Client: My target is a DUF2267 domain-containing protein from Actinomycetes: MQHDTFIGQVQARARLGSRGAAEEAARATLETLAERVDPGLGDDLAAQLPREIGENMRRVTRQTEQGPGAEGFDQQEFLSRVAQRAHSDPPEAEQSTHAVFEVLDEATTGGVMDRVRQALPEDLRRFSLQGGRR

My starting design is an 82-residue minibinder: SAAIRRRRLRIMFEFYYTHYAEVRRLFGGRDEEEAKRFNREAMQEVYPIWERYARSGTDEELRRALQAALERHLALARRAAQ

Structure prediction before any mutation:
């Protein structure tokens, strides 16, 4: 999936008012995901994404190896980190996170998103399986 | 310590959502985008406060810092809603 298509689908699914907001939401969600999953899985996911998005994820993956690690935060913290990165709040982060997961399901192959979800704690995994509000 | 970090994040969310509801009440559905803007700004301030206290200090110190920050933000929202 090309970069423009990826961001356009995030914008539409999250009902964001601008392309810039969609780029920020996508970046925030994927960078937070890179912090949450192990670095190898984060790299596998990034390899299937548009180049700029994938490079941003890989940068965060390297930084996470030096930080608290891929373990230790749940759904509340995930959404808080997305909100912080996107300059939004948890309700908006919830909507954009659902949108990004839906686009990831369409943009990736080989079961990488199944592996991503299996690596998440139960509350975040259940959250990631909910469709966005349609 | 992970348990402390997680418990204090819940404390932050209790303060945040109490504030969130109050801001929305002040605008009464009239200026939903303005209410959202105030709530986004509040989140941007309270998350670093939780980060500061995630592994240090006491629950009471965290609560005081959150309260002080959110009282200031609420005062701004009240002026904007009037």
């Amino acid at each position: 999936m090309q970069h423009d298509t990826f961001i356009g689908q995030v914008q539409a699914r999250a009902r964001l008012g601008s392309r810039g907001a969609a780029e920020e939401a996508a970046r925030a969600t994927l960078e937070t995901l890179a912090e949450r999953v192990d670095p190898g899985l984060g790299d596998d996911l990034a390899a299937q994404l548009p180049r700029e998005i994938g490079e941003n994820m890989r940068r965060v993956t390297r930084q996470t190896e030096q930080g608290p690690g891929a373990e230790g935060f749940d759904q509340q913290e995930f959404l808080s980190r997305v909100a912080q990165r996107a300059h939004s709040d948890p309700p908006e982060a919830e909507q954009s996170t659902h949108a990004v997961f839906e686009v990831l399901d369409e943009a990736t192959t080989g079961g990488v998103m199944d592996r991503v979800r299996q690596a998440l704690p139960e509350d975040l995994r259940r959250f990631s399986l909910q469709g966005g509000r349609r | 310590s992970a348990a402390i970090r997680r418990r204090r994040l819940r404390i932050m969310f209790e303060f945040y959502y109490t504030h969130y509801a109050e801001v929305r009440r002040l605008f009464g559905g009239r200026d939903e985008e303005e209410a959202k803007r105030f709530n986004r700004e509040a989140m941007q301030e309270v998350y670093p406060i939780w980060e500061r206290y995630a592994r240090s200090g006491t629950d009471e110190e965290l609560r005081r810092a959150l309260q002080a920050a959110l009282e200031r933000h609420l005062a701004l929202a009240r002026r904007a809603a009037q």

Where do they meet?

Consultant: Every structure and binding effect discussed here is a computational prediction, with no laboratory measurement behind it. The target site runs from a helix bearing Q76, E77, S80, A83 and Q84, through a loop of H87, S88 and D89, into a helix bearing P90, P91 and E92. The binder faces it with R5, L9, F13, Y16, Y17 and Y20 from helix 1, and R40, M43, Q44 and Y47 from helix 2.

Client: The first trial makes R6→V and M43→R in the binder. What happens?

Consultant: R6 grazes target D74, while M43 rests against target S80, D89 and P90. The pair is predicted to diminish binding, and no reliable pose emerges. A charged side chain may suit M43's packing site poorly, though either substitution could be responsible.

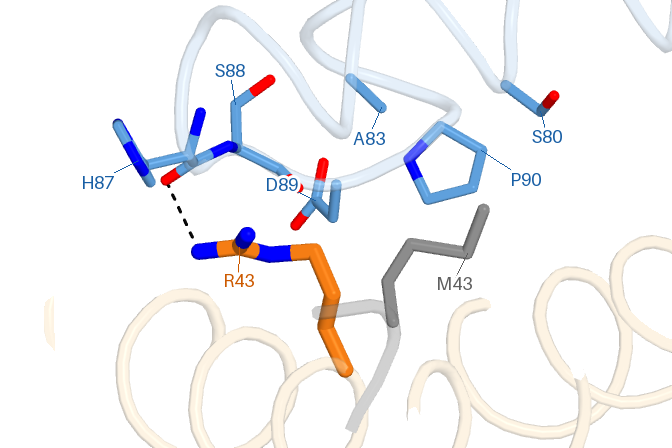
M43→R beside target S80, D89 and P90, with the old side chain gray, the new one orange and target residues blue. Here and below, any dashes link polar atoms that lie close in one sampled model; the text goes by what most predictions agree on, which may be fewer bonds.

Client: What about R10→Q with Y17→I?

Consultant: In helix 1, R10 brushes target Q76 and Y17 lies against target P91. This trial is predicted to be harmful, leaving the binder's placement uncertain. Aromatic rings often stack well on proline, so losing the tyrosine is a plausible cause.

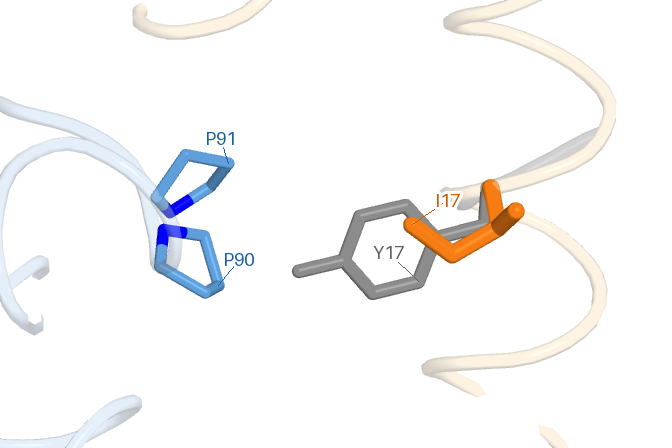
Y17→I overlaid on the earlier pose, near target P90 and P91.

Client: And R5→W alone?

Consultant: R5 forms a salt bridge with target E77 and a hydrogen bond to the target's G72 backbone, although it sits near the target's positive R81. Tryptophan is predicted to diminish binding. No dependable pose results, perhaps because a neutral ring cannot replace the charge pairing.

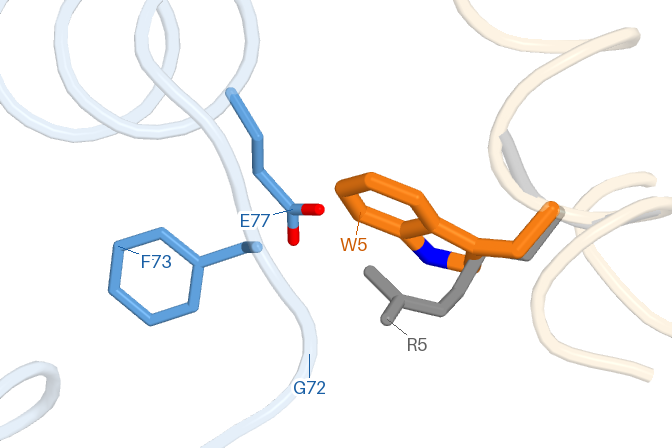
R5→W overlaid on the earlier pose, near target G72 and E77.

Client: How do R6→Y and P48→T fare?

Consultant: R6 only skims target D74, as P48 in helix 2 does target Q84. Together the substitutions are predicted to be harmful. The binder has no clear placement, and such faint contacts do not explain why.

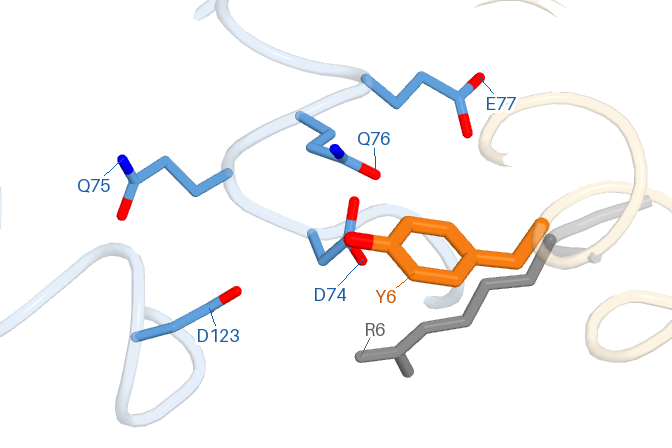
R6→Y overlaid on the earlier pose, near target D74 and Q76.

Client: What do L9→P and Y20→N do?

Consultant: L9 nestles against target Q76 and E77, and Y20 against target P91. The combination is predicted to diminish binding, with no settled pose. Proline can disrupt a helix and asparagine offers less packing surface than tyrosine, so both are suspects.

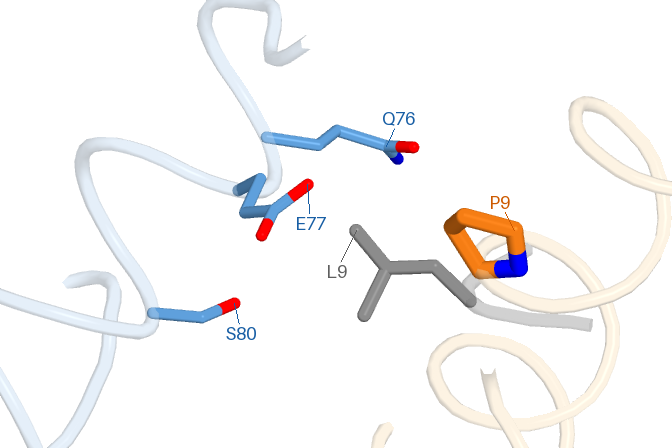
L9→P overlaid on the earlier pose, near target Q76 and E77.

Client: And F13→I?

Consultant: F13 reaches from helix 1 to target Q76, S80 and P90. Isoleucine is predicted to be harmful and yields no trustworthy pose. It branches right next to the backbone, which may suit this helical position poorly.

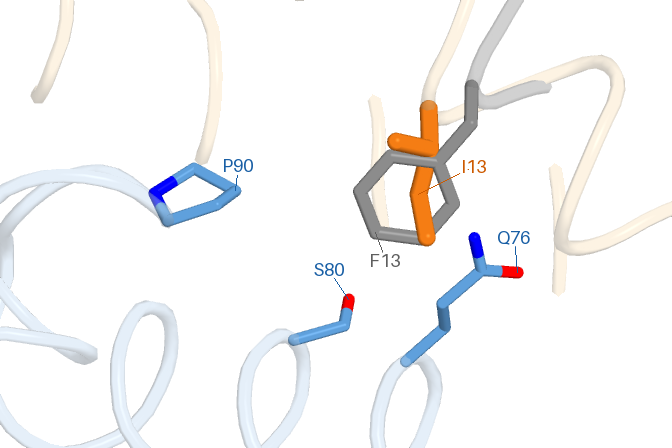
F13→I beside target Q76, S80 and P90.

Client: What comes of N39→E?

Consultant: N39, in helix 2, makes glancing contact with target D89. This substitution is predicted to diminish binding. The complex is poorly defined, but repulsion between the new glutamate and that aspartate is a reasonable guess.

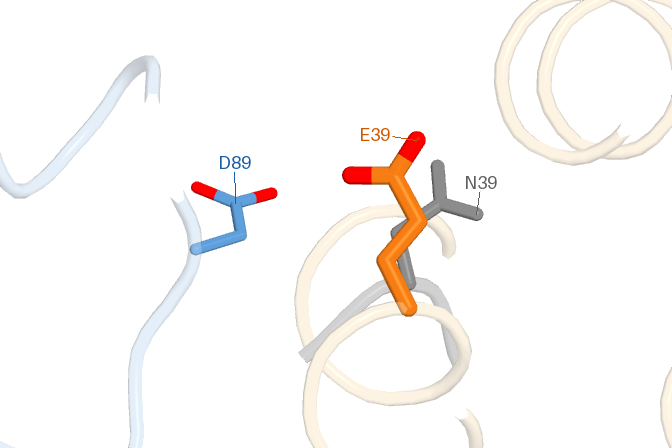
N39→E overlaid on the earlier pose, near target D89.

Client: How about Y16→F with R40→M?

Consultant: Y16 hydrogen-bonds to target D89 and leans on P90, while R40 lies along target S88 and forms a salt bridge with E92. The trial is predicted to be harmful, with no reliable pose. Each substitution removes a polar group that pairs with a target acid, so either loss could matter.

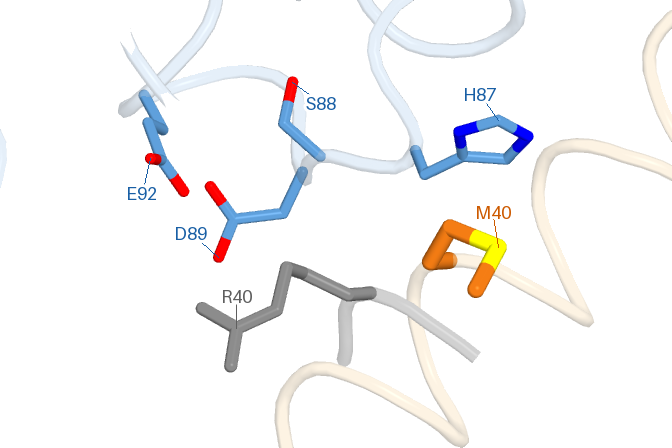
R40→M beside target S88, D89 and E92.

Client: And R40→Q with Q44→R?

Consultant: R40 has that bridge to target E92. Q44 hydrogen-bonds to target Q84 and the backbone of A83 and S88, and touches H87. These substitutions are predicted to diminish binding, and the pose is unresolved. An arginine one helical turn along may be unable to replace the bridge, or may crowd the target loop.

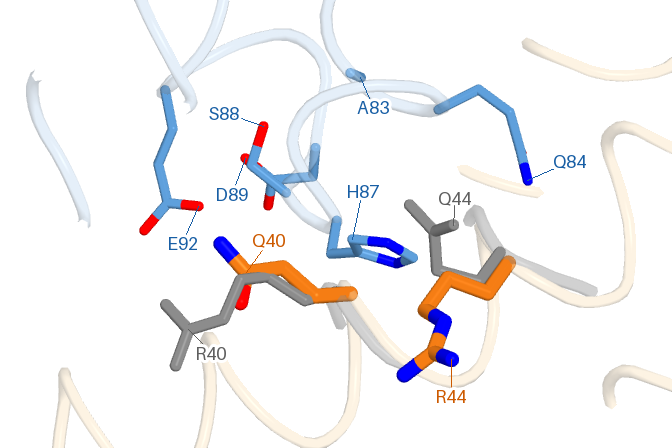
R40→Q and Q44→R overlaid on the earlier pose, near target Q84, H87, S88 and E92.

Client: What if R5→L accompanies Y16→F?

Consultant: R5 pairs with target E77, and Y16 hydrogen-bonds to target D89. Changing both is predicted to be harmful, and no convincing pose appears. The hydrophobic replacements probably leave those acids without partners, though the two effects cannot be separated.

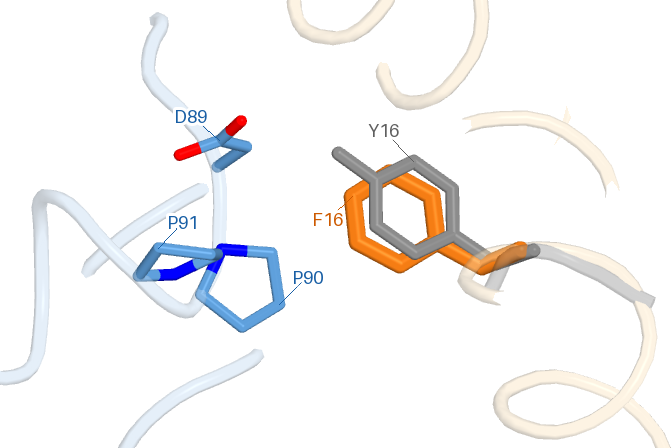
Y16→F overlaid on the earlier pose, near target D89 and P90.

Client: What about N39→R and Y47→L?

Consultant: N39 brushes target D89, and Y47 rests on target S80 and Q84. This trial is predicted to be harmless, ranking about level with the start, which remains the best design so far. The binder adopts a different pose, with L47 against target P91 and R39 grazing target H98 and Q130. The tie therefore says little about whether leucine suits the original site.

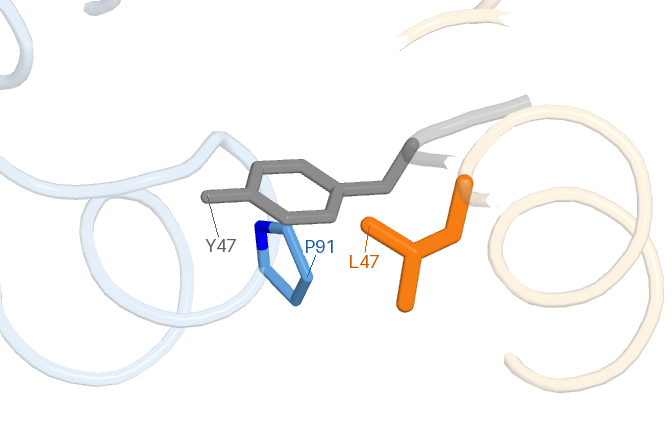
Y47→L near target P91, with the old binder laid onto the new pose.

Client: And L9→P by itself?

Consultant: L9 sits against target Q76 and E77. Proline alone is predicted to diminish binding, giving no dependable pose. It lacks the backbone NH that a helix uses for hydrogen bonding, so it probably distorts helix 1 as well as removing leucine's packing.

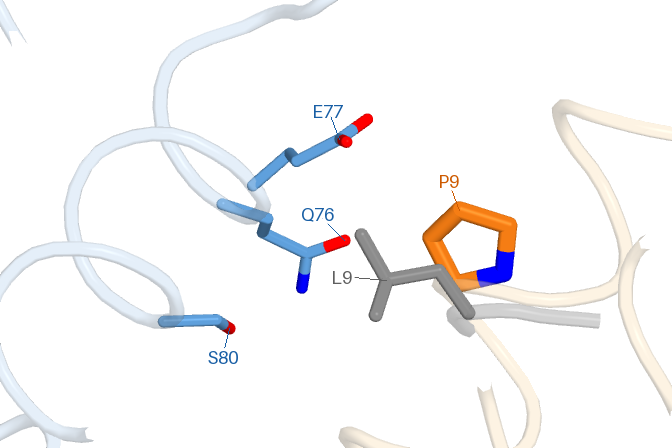
L9→P overlaid on the earlier pose, near target Q76, E77 and S80.

Client: How about F13→L with Q44→H?

Consultant: F13 touches target Q76, S80 and P90, while Q44 hydrogen-bonds to target A83, Q84 and S88 and meets H87. The pair is predicted to boost binding greatly, and this becomes the best design so far. L13 touches only target Q76, H44 lies against target Q84 and H87 without the old hydrogen bonds, and Y47 gains contact with target R81. A smaller side chain at 13 and a flat ring at 44 may let the helices seat better, but neither earns the credit alone. Both carry forward.

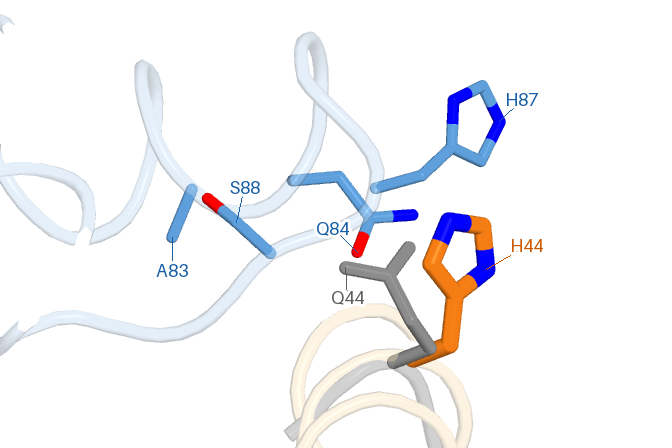
Q44→H beside target A83, Q84, H87 and S88.

Client: From that design, what do L13→F and R55→D do?

Consultant: L13 meets target Q76, and R55, in a binder loop, has no lasting target contact. The trial is predicted to be very harmful. F13 touches target Q76 and P90, D55 makes no steady contact, and Y47 loses target R81. This hints that leucine fits better despite touching less, although the charge reversal at 55 could also contribute.

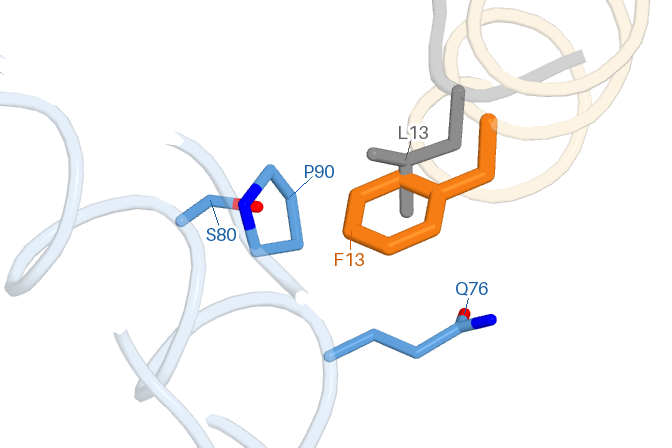
L13→F beside target Q76, S80 and P90.

Client: And Y17→L?

Consultant: Y17 lies against target P91. Leucine is predicted to diminish binding sharply, leaving no clear pose. Hydrophobic character alone seems insufficient here, perhaps because proline packs better against a flat ring.

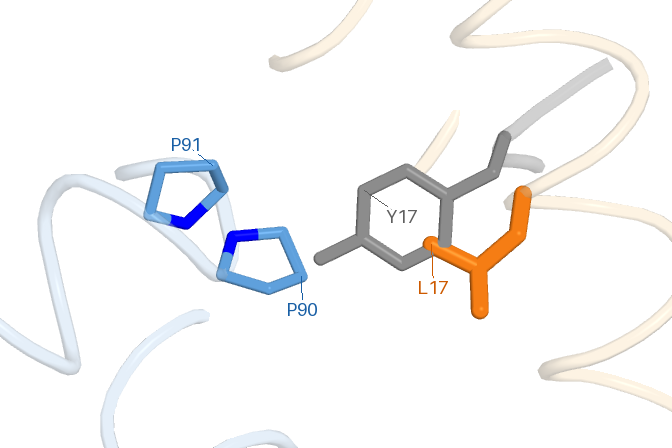
Y17→L beside target P90 and P91.

Client: What happens with R40→Y and W50→K?

Consultant: R40 touches target S88 and pairs with E92, while W50, also in helix 2, leans on target E77. This combination is predicted to be very harmful, and the binder's position is uncertain. Losing the salt bridge, the broad tryptophan surface or both could account for it.

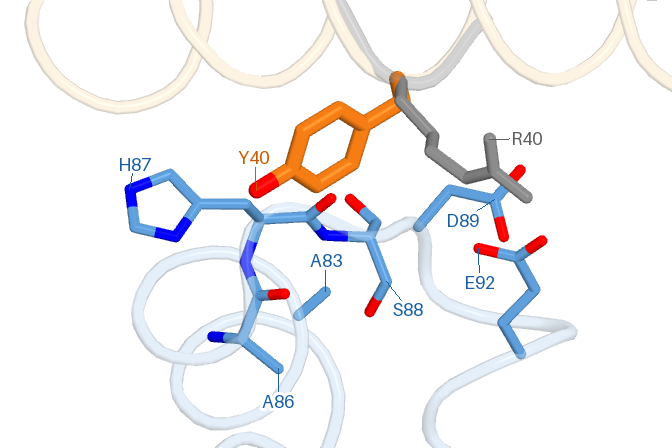
R40→Y overlaid on the earlier pose, near target S88 and E92.

Client: How does L9→R fare?

Consultant: L9 still contacts target Q76 and E77. Arginine is predicted to diminish binding greatly, with no reliable pose. Despite the nearby acid, this position seems to prefer compact nonpolar packing, and the target's R81 may also repel the added charge.

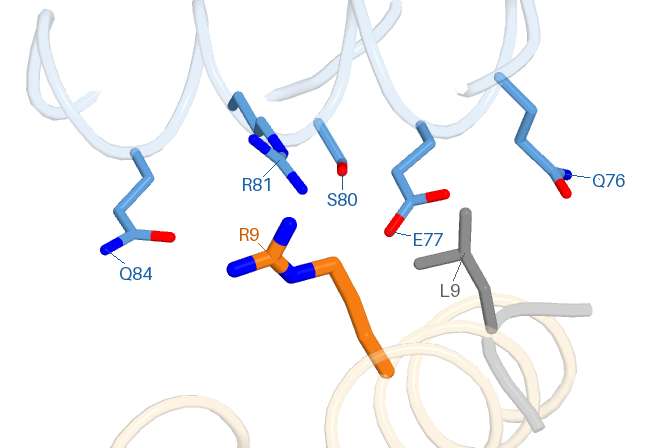
L9→R beside target Q76, E77 and R81.

Client: What about Y17→M?

Consultant: Y17 supplies its ring to target P91. Methionine is predicted to be very harmful. The pose shifts, and M17 only just reaches that proline. Together with the leucine result and the paired isoleucine trial, this suggests that aliphatic side chains replace the tyrosine poorly.

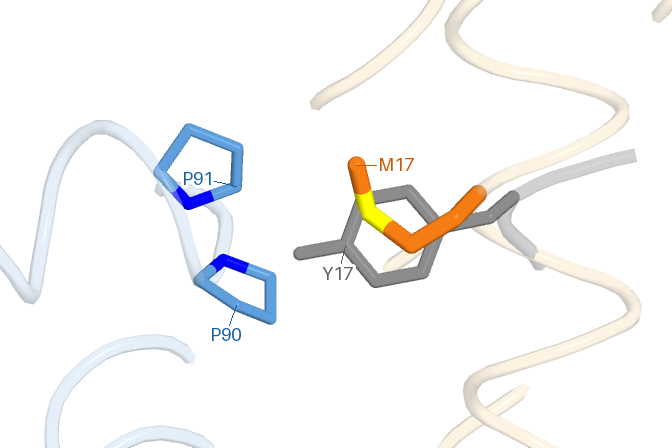
Y17→M beside target P90 and P91.

Client: And M43→F?

Consultant: M43 rests against target S80, D89 and P90. Phenylalanine is predicted to be helpful, making this the best design so far. F43 keeps those contacts and adds target A83. Its rigid ring probably fills the space more fully while staying nonpolar, unlike the arginine tried there in a pair.

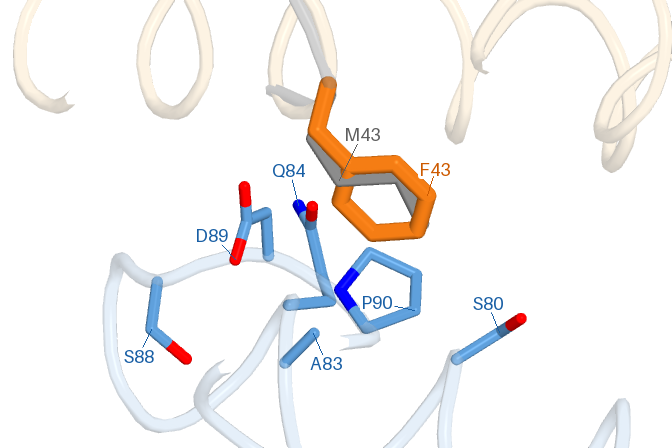
M43→F beside target S80, A83, D89 and P90.

Client: Which design is best overall?

Consultant: The one carrying F13→L, Q44→H and M43→F. Together they are predicted to boost binding greatly over the start, with a confidently modelled interface, although Y47's contact with target R81 no longer appears. Its sequence is: SAAIRRRRLRIMLEFYYTHYAEVRRLFGGRDEEEAKRFNREAFHEVYPIWERYARSGTDEELRRALQAALERHLALARRAAQ

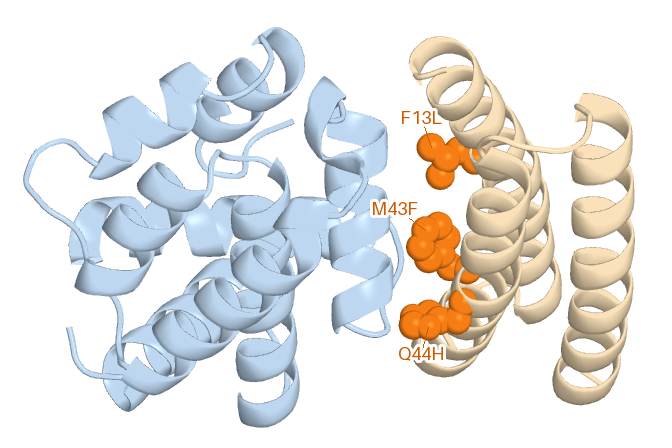
The whole final complex, with the target pale blue, the binder pale orange and the side chains that differ from the start as orange spheres.

Client: So what does this target want from a binder?

Consultant: The predictions favor close packing around the target's S80, A83, P90 and P91, flanked by partners for its acids. On binder helix 1, that means leucines at 9 and 13 against target Q76, and tyrosines at 17 and 20 against target P91. On helix 2, it means phenylalanine at 43 and histidine at 44, with Y47 and W50 extending the packing. The binder's R5, Y16 and R40 meet the target's E77, D89 and E92, respectively. The evidence is most direct for R5, L9, Y17 and F43, while the other choices rest on paired substitutions and modelled contacts.

The predictions also favor avoiding proline or arginine at binder position 9, isoleucine at 13, aliphatic side chains at 17, an acid at 39, and replacements that strip the target's acids of their polar partners.